Designing a helical minibinder against enoyl-CoA hydratase

A phenylalanine on a short helix near the N terminus marks this site on enoyl-CoA hydratase. Beside it runs the target's first strand, and farther along lie a tryptophan and several charged side chains.

The target sequence is MLSVELNDLEHFCGTTIGHSPWKTVTQEMIQAFADATGDHQWIHLDVERATRETPWKSPVAHGFLTASLIPLLNQEVIDVQGKGASINYGINKLRFPAAVKSGADIRSKMELLDVSRVDDQRTLATYRTTVEIRGEDKPACVAENLVMYVA

The starting binder, 93 residues long, is SVRWAFKDAKQEYKDFLQLRKVFERMKKPSPAMRESYMQYIREFLAAGEEVIELADEEMKKGKDKKEMKKIKKVTRKMMKDLRAELKELEKEQ

Computed backbone of the complex, before any changes:
Amino acid sequence: MLSVELNDLEHFCGTTIGHSPWKTVTQEMIQAFADATGDHQWIHLDVERATRETPWKSPVAHGFLTASLIPLLNQEVIDVQGKGASINYGINKLRFPAAVKSGADIRSKMELLDVSRVDDQRTLATYRTTVEIRGEDKPACVAENLVMYVA
Amino acid sequence: SVRWAFKDAKQEYKDFLQLRKVFERMKKPSPAMRESYMQYIREFLAAGEEVIELADEEMKKGKDKKEMKKIKKVTRKMMKDLRAELKELEKEQ
């Protein structure tokens, strides 16, 4: 985890800040996400059928479960100091190149794309977050995350 | 696999070299930033040791010895660069 003063953050534009620790995406997490959202599609939950009938030969996480984990993963990548709060302001782009199998390990990798001062109390940072899958070349998710730092 | 771990370590080194340029341009990085930068180097060194260990295991199996030796050589070169930097940073504490 890289520690950076908010006033120094813009110097890191164009760099890869780092990556989070690995996190296992469990079947229990997939079930909880399905229950919370109502998306009970069989490819996520029917272990026997998904193992037999899908190209992954496994149940897979919802793409939006992977996206919803980004804030958790990213807080382990960078610690921006000299602020009062940070707000998940939005996402410019979001793609899901590869499915995450139940039991796979994922991590985030963050690149700082832009830093803009909105006003005296607010700074907007744009990150590219790549959610990687251990041992795989295709990422689970690629997102442009907007974080508002408030003094 | 050893090849995936090696590819990952090479990419992390490339990414680190860009961070190094920023760190070197800063006149007074905060103590927390300096410590986190040193910790980043330590984590890379641990990942590099893992790559070397995996390559040694493949060589014991008699598989791809030339490729494994090259992987170790490249990994050790990256680690040597980072070990030298870490030692200098630790002297300044």

All structures and binding changes here are computed predictions, not experimental observations. The binder's first helix runs from the target's Trp22 to its Phe12, and after a loop the second helix lies along the target's Leu2 and Ser3. Every mutation is in the binder, and each step is compared with the running best, initially the starting design.

The first step combines Lys7Phe, Glu12Lys and Asp15Asn. Lys7 pairs with the target's Asp137, Glu12 with its Arg107 while touching His19, and Asp15 rests on its Thr16. The result is computed to be unfavorable. Asn15 keeps its contact, but Phe7 finds no stable partner and Lys12 puts positive charge near Arg107, so poorer electrostatics is the likely cause.

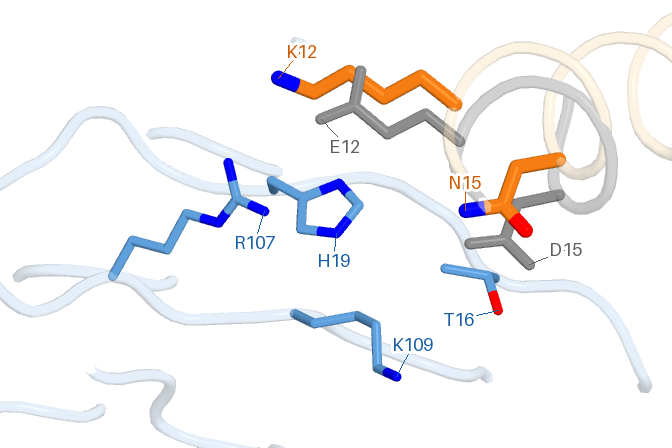
Asp15Asn and Glu12Lys near the target's Thr16, His19, Arg107 and Lys109, with old side chains gray, new ones orange and target residues blue. In every panel, a dashed line is a polar contact in that particular model; the text counts only contacts that most of the models share.

Next come Lys7Gln, Asp15Pro and Ser36Phe. Lys7 and Asp15 meet the target's Asp137 and Thr16, while Ser36 sits against its Leu2 and Ser3, hydrogen bonding to the Ser3 backbone. This is computed to be strongly unfavorable, and the binder cannot be placed reliably. Proline may disrupt the first helix, though any of the changes could contribute.

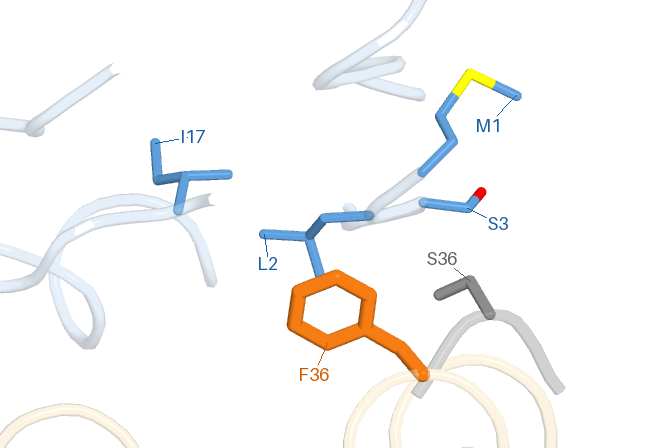
Ser36Phe beside the target's Met1, Leu2, Ser3 and Ile17.

Ser36Phe is then paired with Ser30Arg, replacing the serine bonded to the target's Ser3 and a loop serine that grazes its Glu5 and Gln81. The pair is computed to be highly unfavorable. Arg30 gains a salt bridge to the target's Asp8, but Phe36 lies on its Met1 and Leu2 without the hydrogen bond. The ring may be too bulky so near the strand.

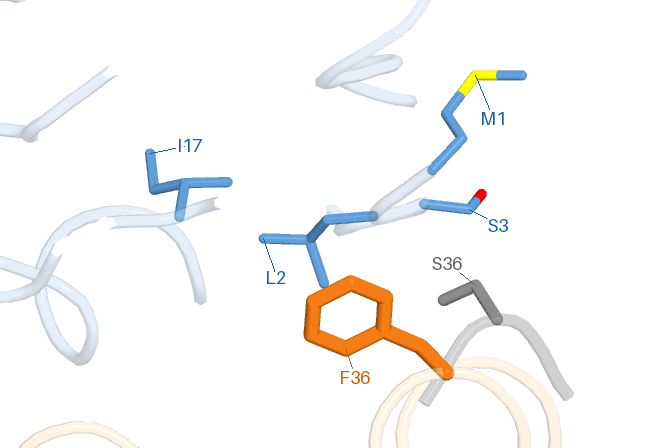
Ser36Phe with the target's Met1, Leu2, Ser3 and Ile17.

Lys7Tyr, Ser30Tyr and Met33Trp follow. Lys7 bridges to the target's Asp137, Ser30 is peripheral, and Met33 lies against the target's Ser3 and Phe12. These too are computed to be strongly unfavorable. Tyr7 has no lasting partner, Tyr30 only brushes the target's Asp8, and Trp33 meets its Val4, Asp8 and Phe12. Binder Ser36 no longer nestles against Ser3, so crowding may compound the lost salt bridge.

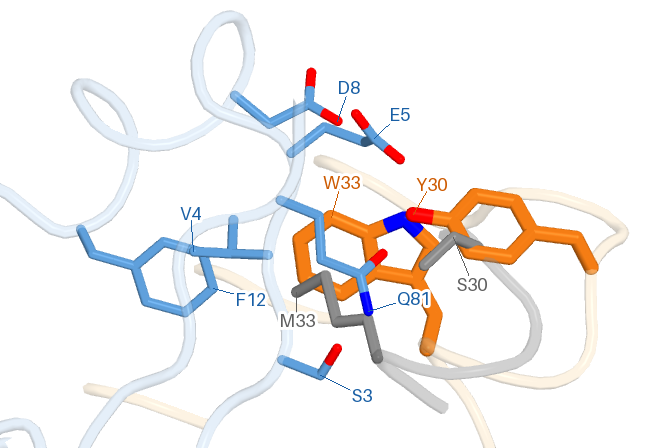
Met33Trp and Ser30Tyr among the target's Ser3, Val4, Glu5, Asp8, Phe12 and Gln81.

Arg25Phe and Ser36Thr alter an arginine that skims the target's His11 and the serine on its first strand. The effect is computed to be unfavorable. Phe25 makes no consistent contact. Thr36 retains Leu2 and the backbone hydrogen bond, but both it and binder Met33 lose their packing against Ser3, hinting that even an added methyl group fits poorly.

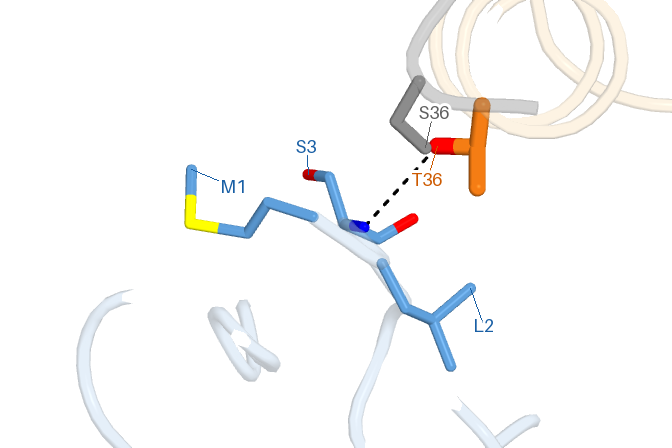
Ser36Thr against the target's Met1, Leu2 and Ser3.

The next step makes Gln18Tyr and Met26Asn. Gln18 hardly reaches the target's Thr15, whereas Met26, in the loop, covers its Asp8 and Phe12. The combination is computed to be severely unfavorable, with no dependable binding mode. Short, polar asparagine is plausibly a poor cover for an aromatic ring, but Tyr18 may share responsibility.

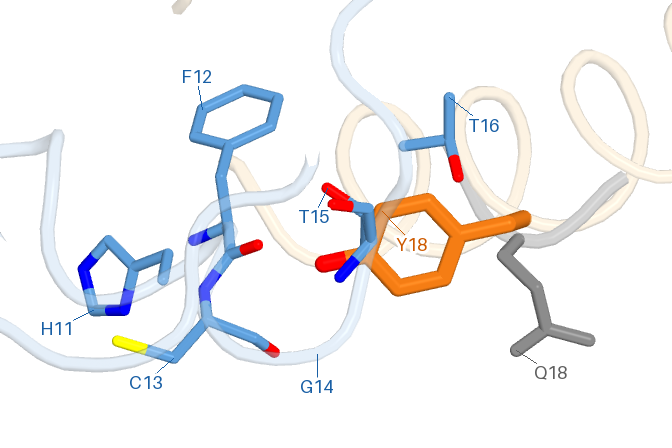
Gln18Tyr, with the variant overlaid on the earlier pose, near the target's stretch from His11 to Thr16.

Asp8Thr and Glu12Lys change the binder's acidic partners for the target's Arg107. Asp8 also lies near the target's Glu132, and Glu12 touches its His19. Together they are computed to be very unfavorable. Thr8 scarcely reaches Arg107, and Lys12 again brings like charge close while now losing His19. The arginine probably faces repulsion with nothing to offset it.

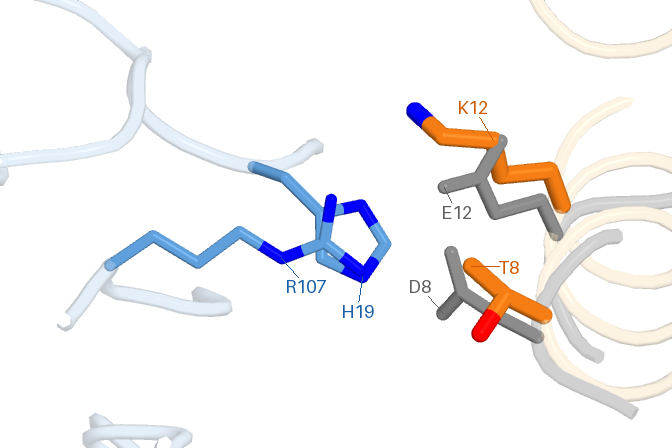
Glu12Lys and Asp8Thr opposite the target's His19 and Arg107.

Ala5Glu and Ala32Arg lengthen two small residues. Ala5 has no regular contact, and Ala32 only grazes the target's Ser3 and Gln81. This step is computed to be favorable and becomes the running best. Glu5 forms a salt bridge with the target's Arg134. Arg32 lies along the target's Ser3 and Gln81, hydrogen bonds to Gln81 and pairs with Asp79. Both seem to add complementary charge without sacrificing a contact, though their shares cannot be separated.

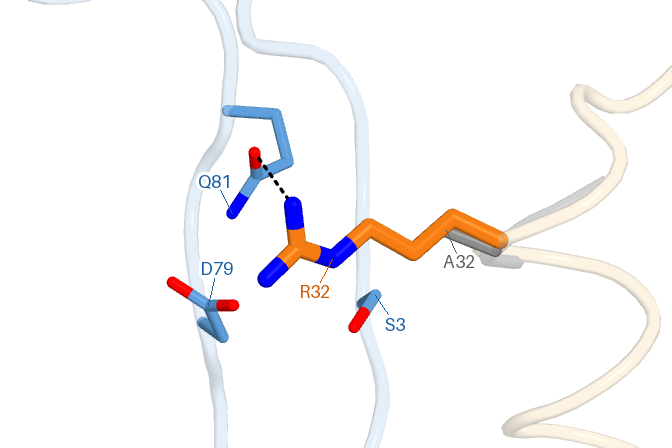
Ala32Arg with the target's Ser3, Asp79 and Gln81.

On that background come Trp4Asp, Arg32Leu and Ser36Glu. Trp4 lies against the target's Trp22, Arg134 and Gly135, Arg32 holds its Gln81 and Asp79, and Ser36 bonds to its Ser3. The outcome is computed to be strongly unfavorable, leaving the complex without a trustworthy pose. Changing anchors at both ends of the interface probably removes too much at once.

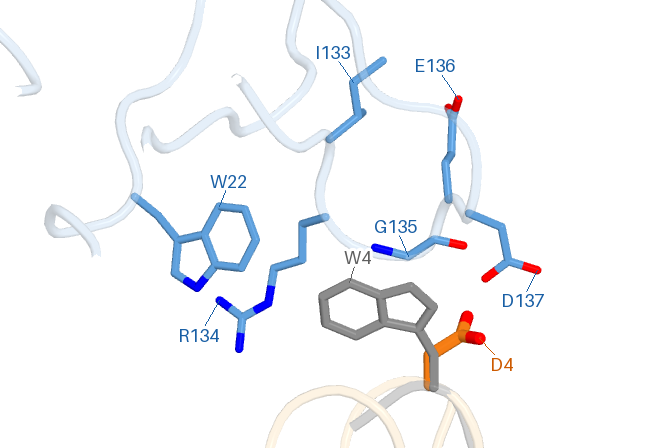
Trp4Asp, with the variant overlaid on the earlier pose, beside the target's Trp22 and its stretch from Ile133 to Asp137.

Gln18Arg and Glu43Pro replace residues in marginal contact with the target's Thr15 and Met1, respectively. They are computed to be unfavorable. Arg18 gains a hydrogen bond to the target's Gly14 backbone, and Pro43 has no stable partner. The contacts do not explain the loss; proline may strain the second helix.

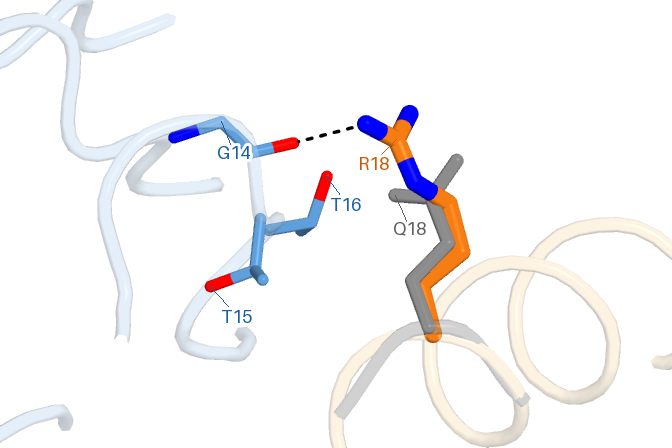
Gln18Arg near the target's Gly14, Thr15 and Thr16.

Then Glu12Ile, Arg25Lys and Tyr40Asn are tried. In the running best, Glu12 touches and hydrogen bonds to the target's His19 but no longer bridges to Arg107, Arg25 has no settled partner, and Tyr40 rests on the target's Gly18. The set is computed to be favorable, and all three are carried forward. Ile12 lies against His19, Lys25 stays free, and Asn40 hydrogen bonds to the target's Met1 backbone, while binder Tyr37 gains the target's Leu2. Nonpolar contact with the histidine and a better hold on the N terminus could each help.

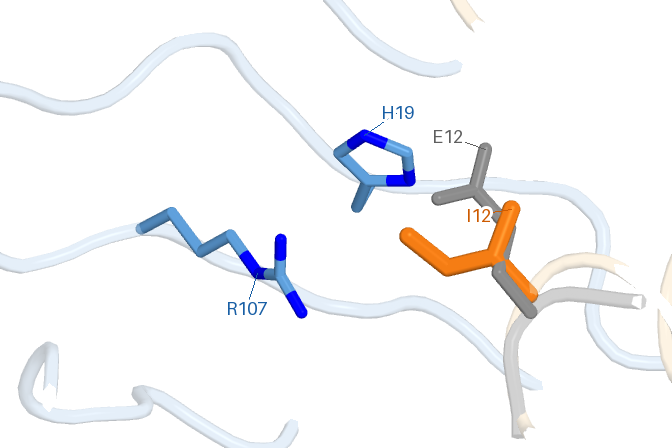
Glu12Ile beside the target's His19 and Arg107.

Asp8Tyr and Val22Phe put rings where Asp8 pairs with the target's Arg107 and Val22 touches its His11 and Phe12. The change is computed to be highly unfavorable. Phe22 keeps those neighbors and adds the target's Thr15. Tyr8 leaves Arg107 for the target's Trp22 and Arg134 and bonds to its Gly135 backbone, while binder Trp4 loses Trp22 and Arg134. The tyrosine appears to displace the tryptophan.

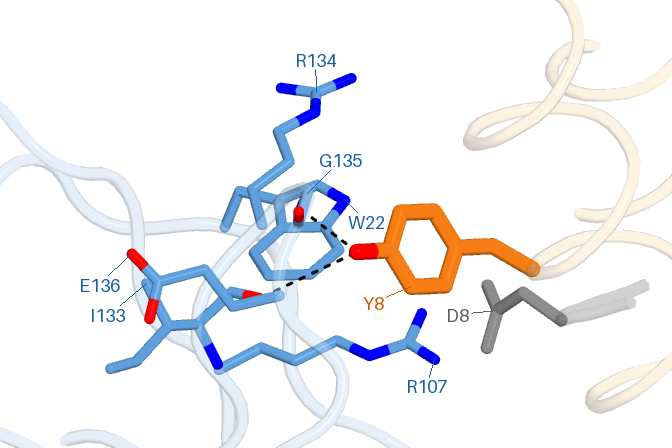
Asp8Tyr among the target's Trp22, Arg107 and residues Ile133 to Glu136.

With Leu19Asn and Ser36Val, the residues replaced lie on the target's Phe12 and on its Leu2 and Ser3, respectively. This pair is computed to be strongly unfavorable. Asn19 moves to the target's Thr15 and bonds to its Thr16 backbone. Val36 touches Leu2 and Phe12 but has no hydroxyl for Ser3, and binder Val22 leaves His11 and Phe12. The binder apparently slips once its nonpolar and polar anchors are altered.

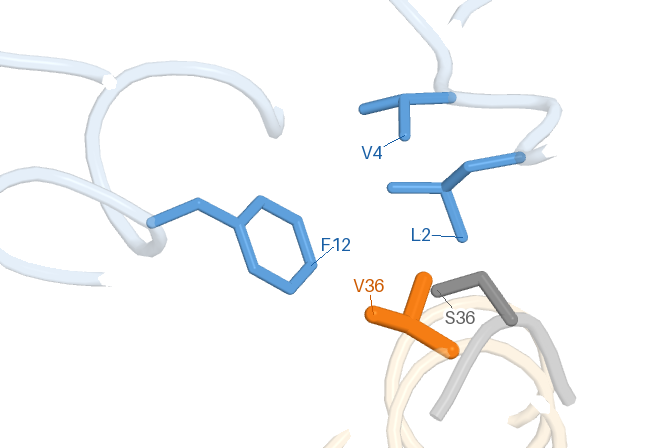
Ser36Val, with the old binder overlaid on the new pose, near the target's Leu2, Val4 and Phe12.

Arg3Gln and Asp8Ser change an arginine with no persistent contact and the aspartate bridging to the target's Arg107. The step is computed to be roughly neutral, and the running best stays. Gln3 remains free, while Ser8 hydrogen bonds to Arg107. That bond, with relief of repulsion from the target's Glu132, may compensate for the salt bridge.

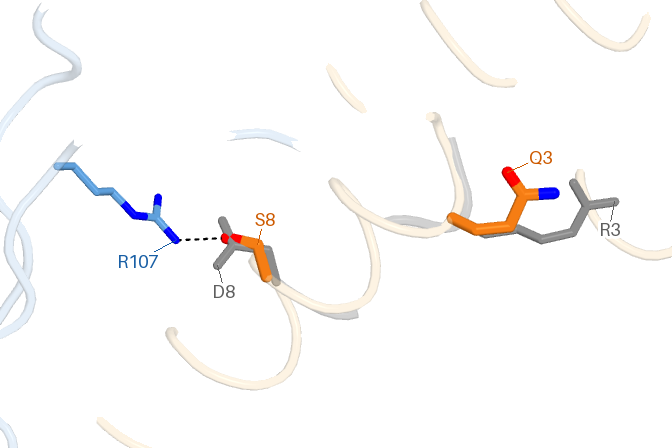
Asp8Ser and Arg3Gln, shown with the target's Arg107.

Asp15Gly, Phe23Val and Arg32Glu come next. Asp15 rests on the target's Thr16, Phe23 now touches its Phe12, and Arg32 engages its Ser3 and Gln81. The result is computed to be unfavorable. Gly15 and Glu32 only brush their former partners, and Val23 loses Phe12. Thinner packing is a likely cause, and glycine may also loosen the helix.

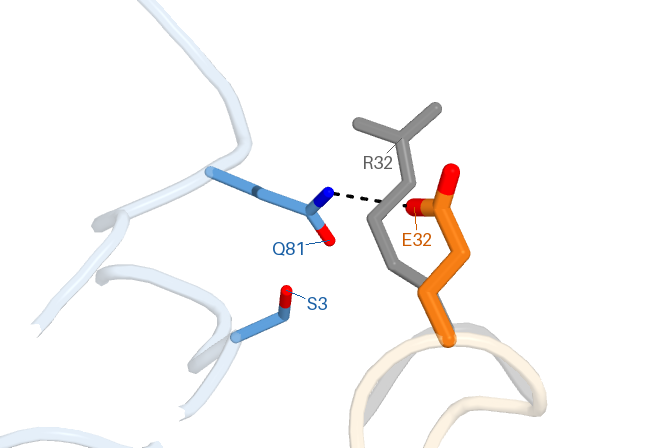
Arg32Glu beside the target's Ser3 and Gln81.

The best design overall carries Ala5Glu, Glu12Ile, Arg25Lys, Ala32Arg and Tyr40Asn. Its interface is modelled with confidence, and it is computed to be far more favorable than the start.

Its sequence is SVRWEFKDAKQIYKDFLQLRKVFEKMKKPSPRMRESYMQNIREFLAAGEEVIELADEEMKKGKDKKEMKKIKKVTRKMMKDLRAELKELEKEQ

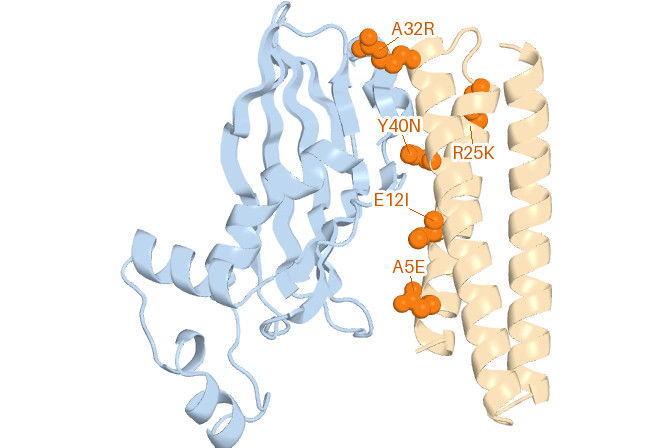
The final complex, target pale blue and binder pale orange, with side chains that differ from the start as orange spheres.

Since the mutations came in groups, the lessons for single positions are inferences. The predictions favor a nonpolar cluster around the target's Phe12, supplied by binder Leu19, Val22, Phe23, Met26 and Met33. Along the target's first strand they favor a small hydrogen-bonding Ser36, Tyr37 on Leu2, Asn40 at the Met1 backbone and a long Arg32 reaching Gln81.

At the other end, they favor binder Trp4 against the target's Trp22 and Arg134, acidic Glu5 for Arg134 and basic Lys7 for Asp137. Binder position 8 suits aspartate or serine able to bond to the target's Arg107, and position 12 accepts isoleucine against its His19. The changes to avoid are positive charge facing Arg107, rings that crowd Trp4, anything larger than serine at position 36, polar replacements around the target's Phe12, and proline or glycine within the helices.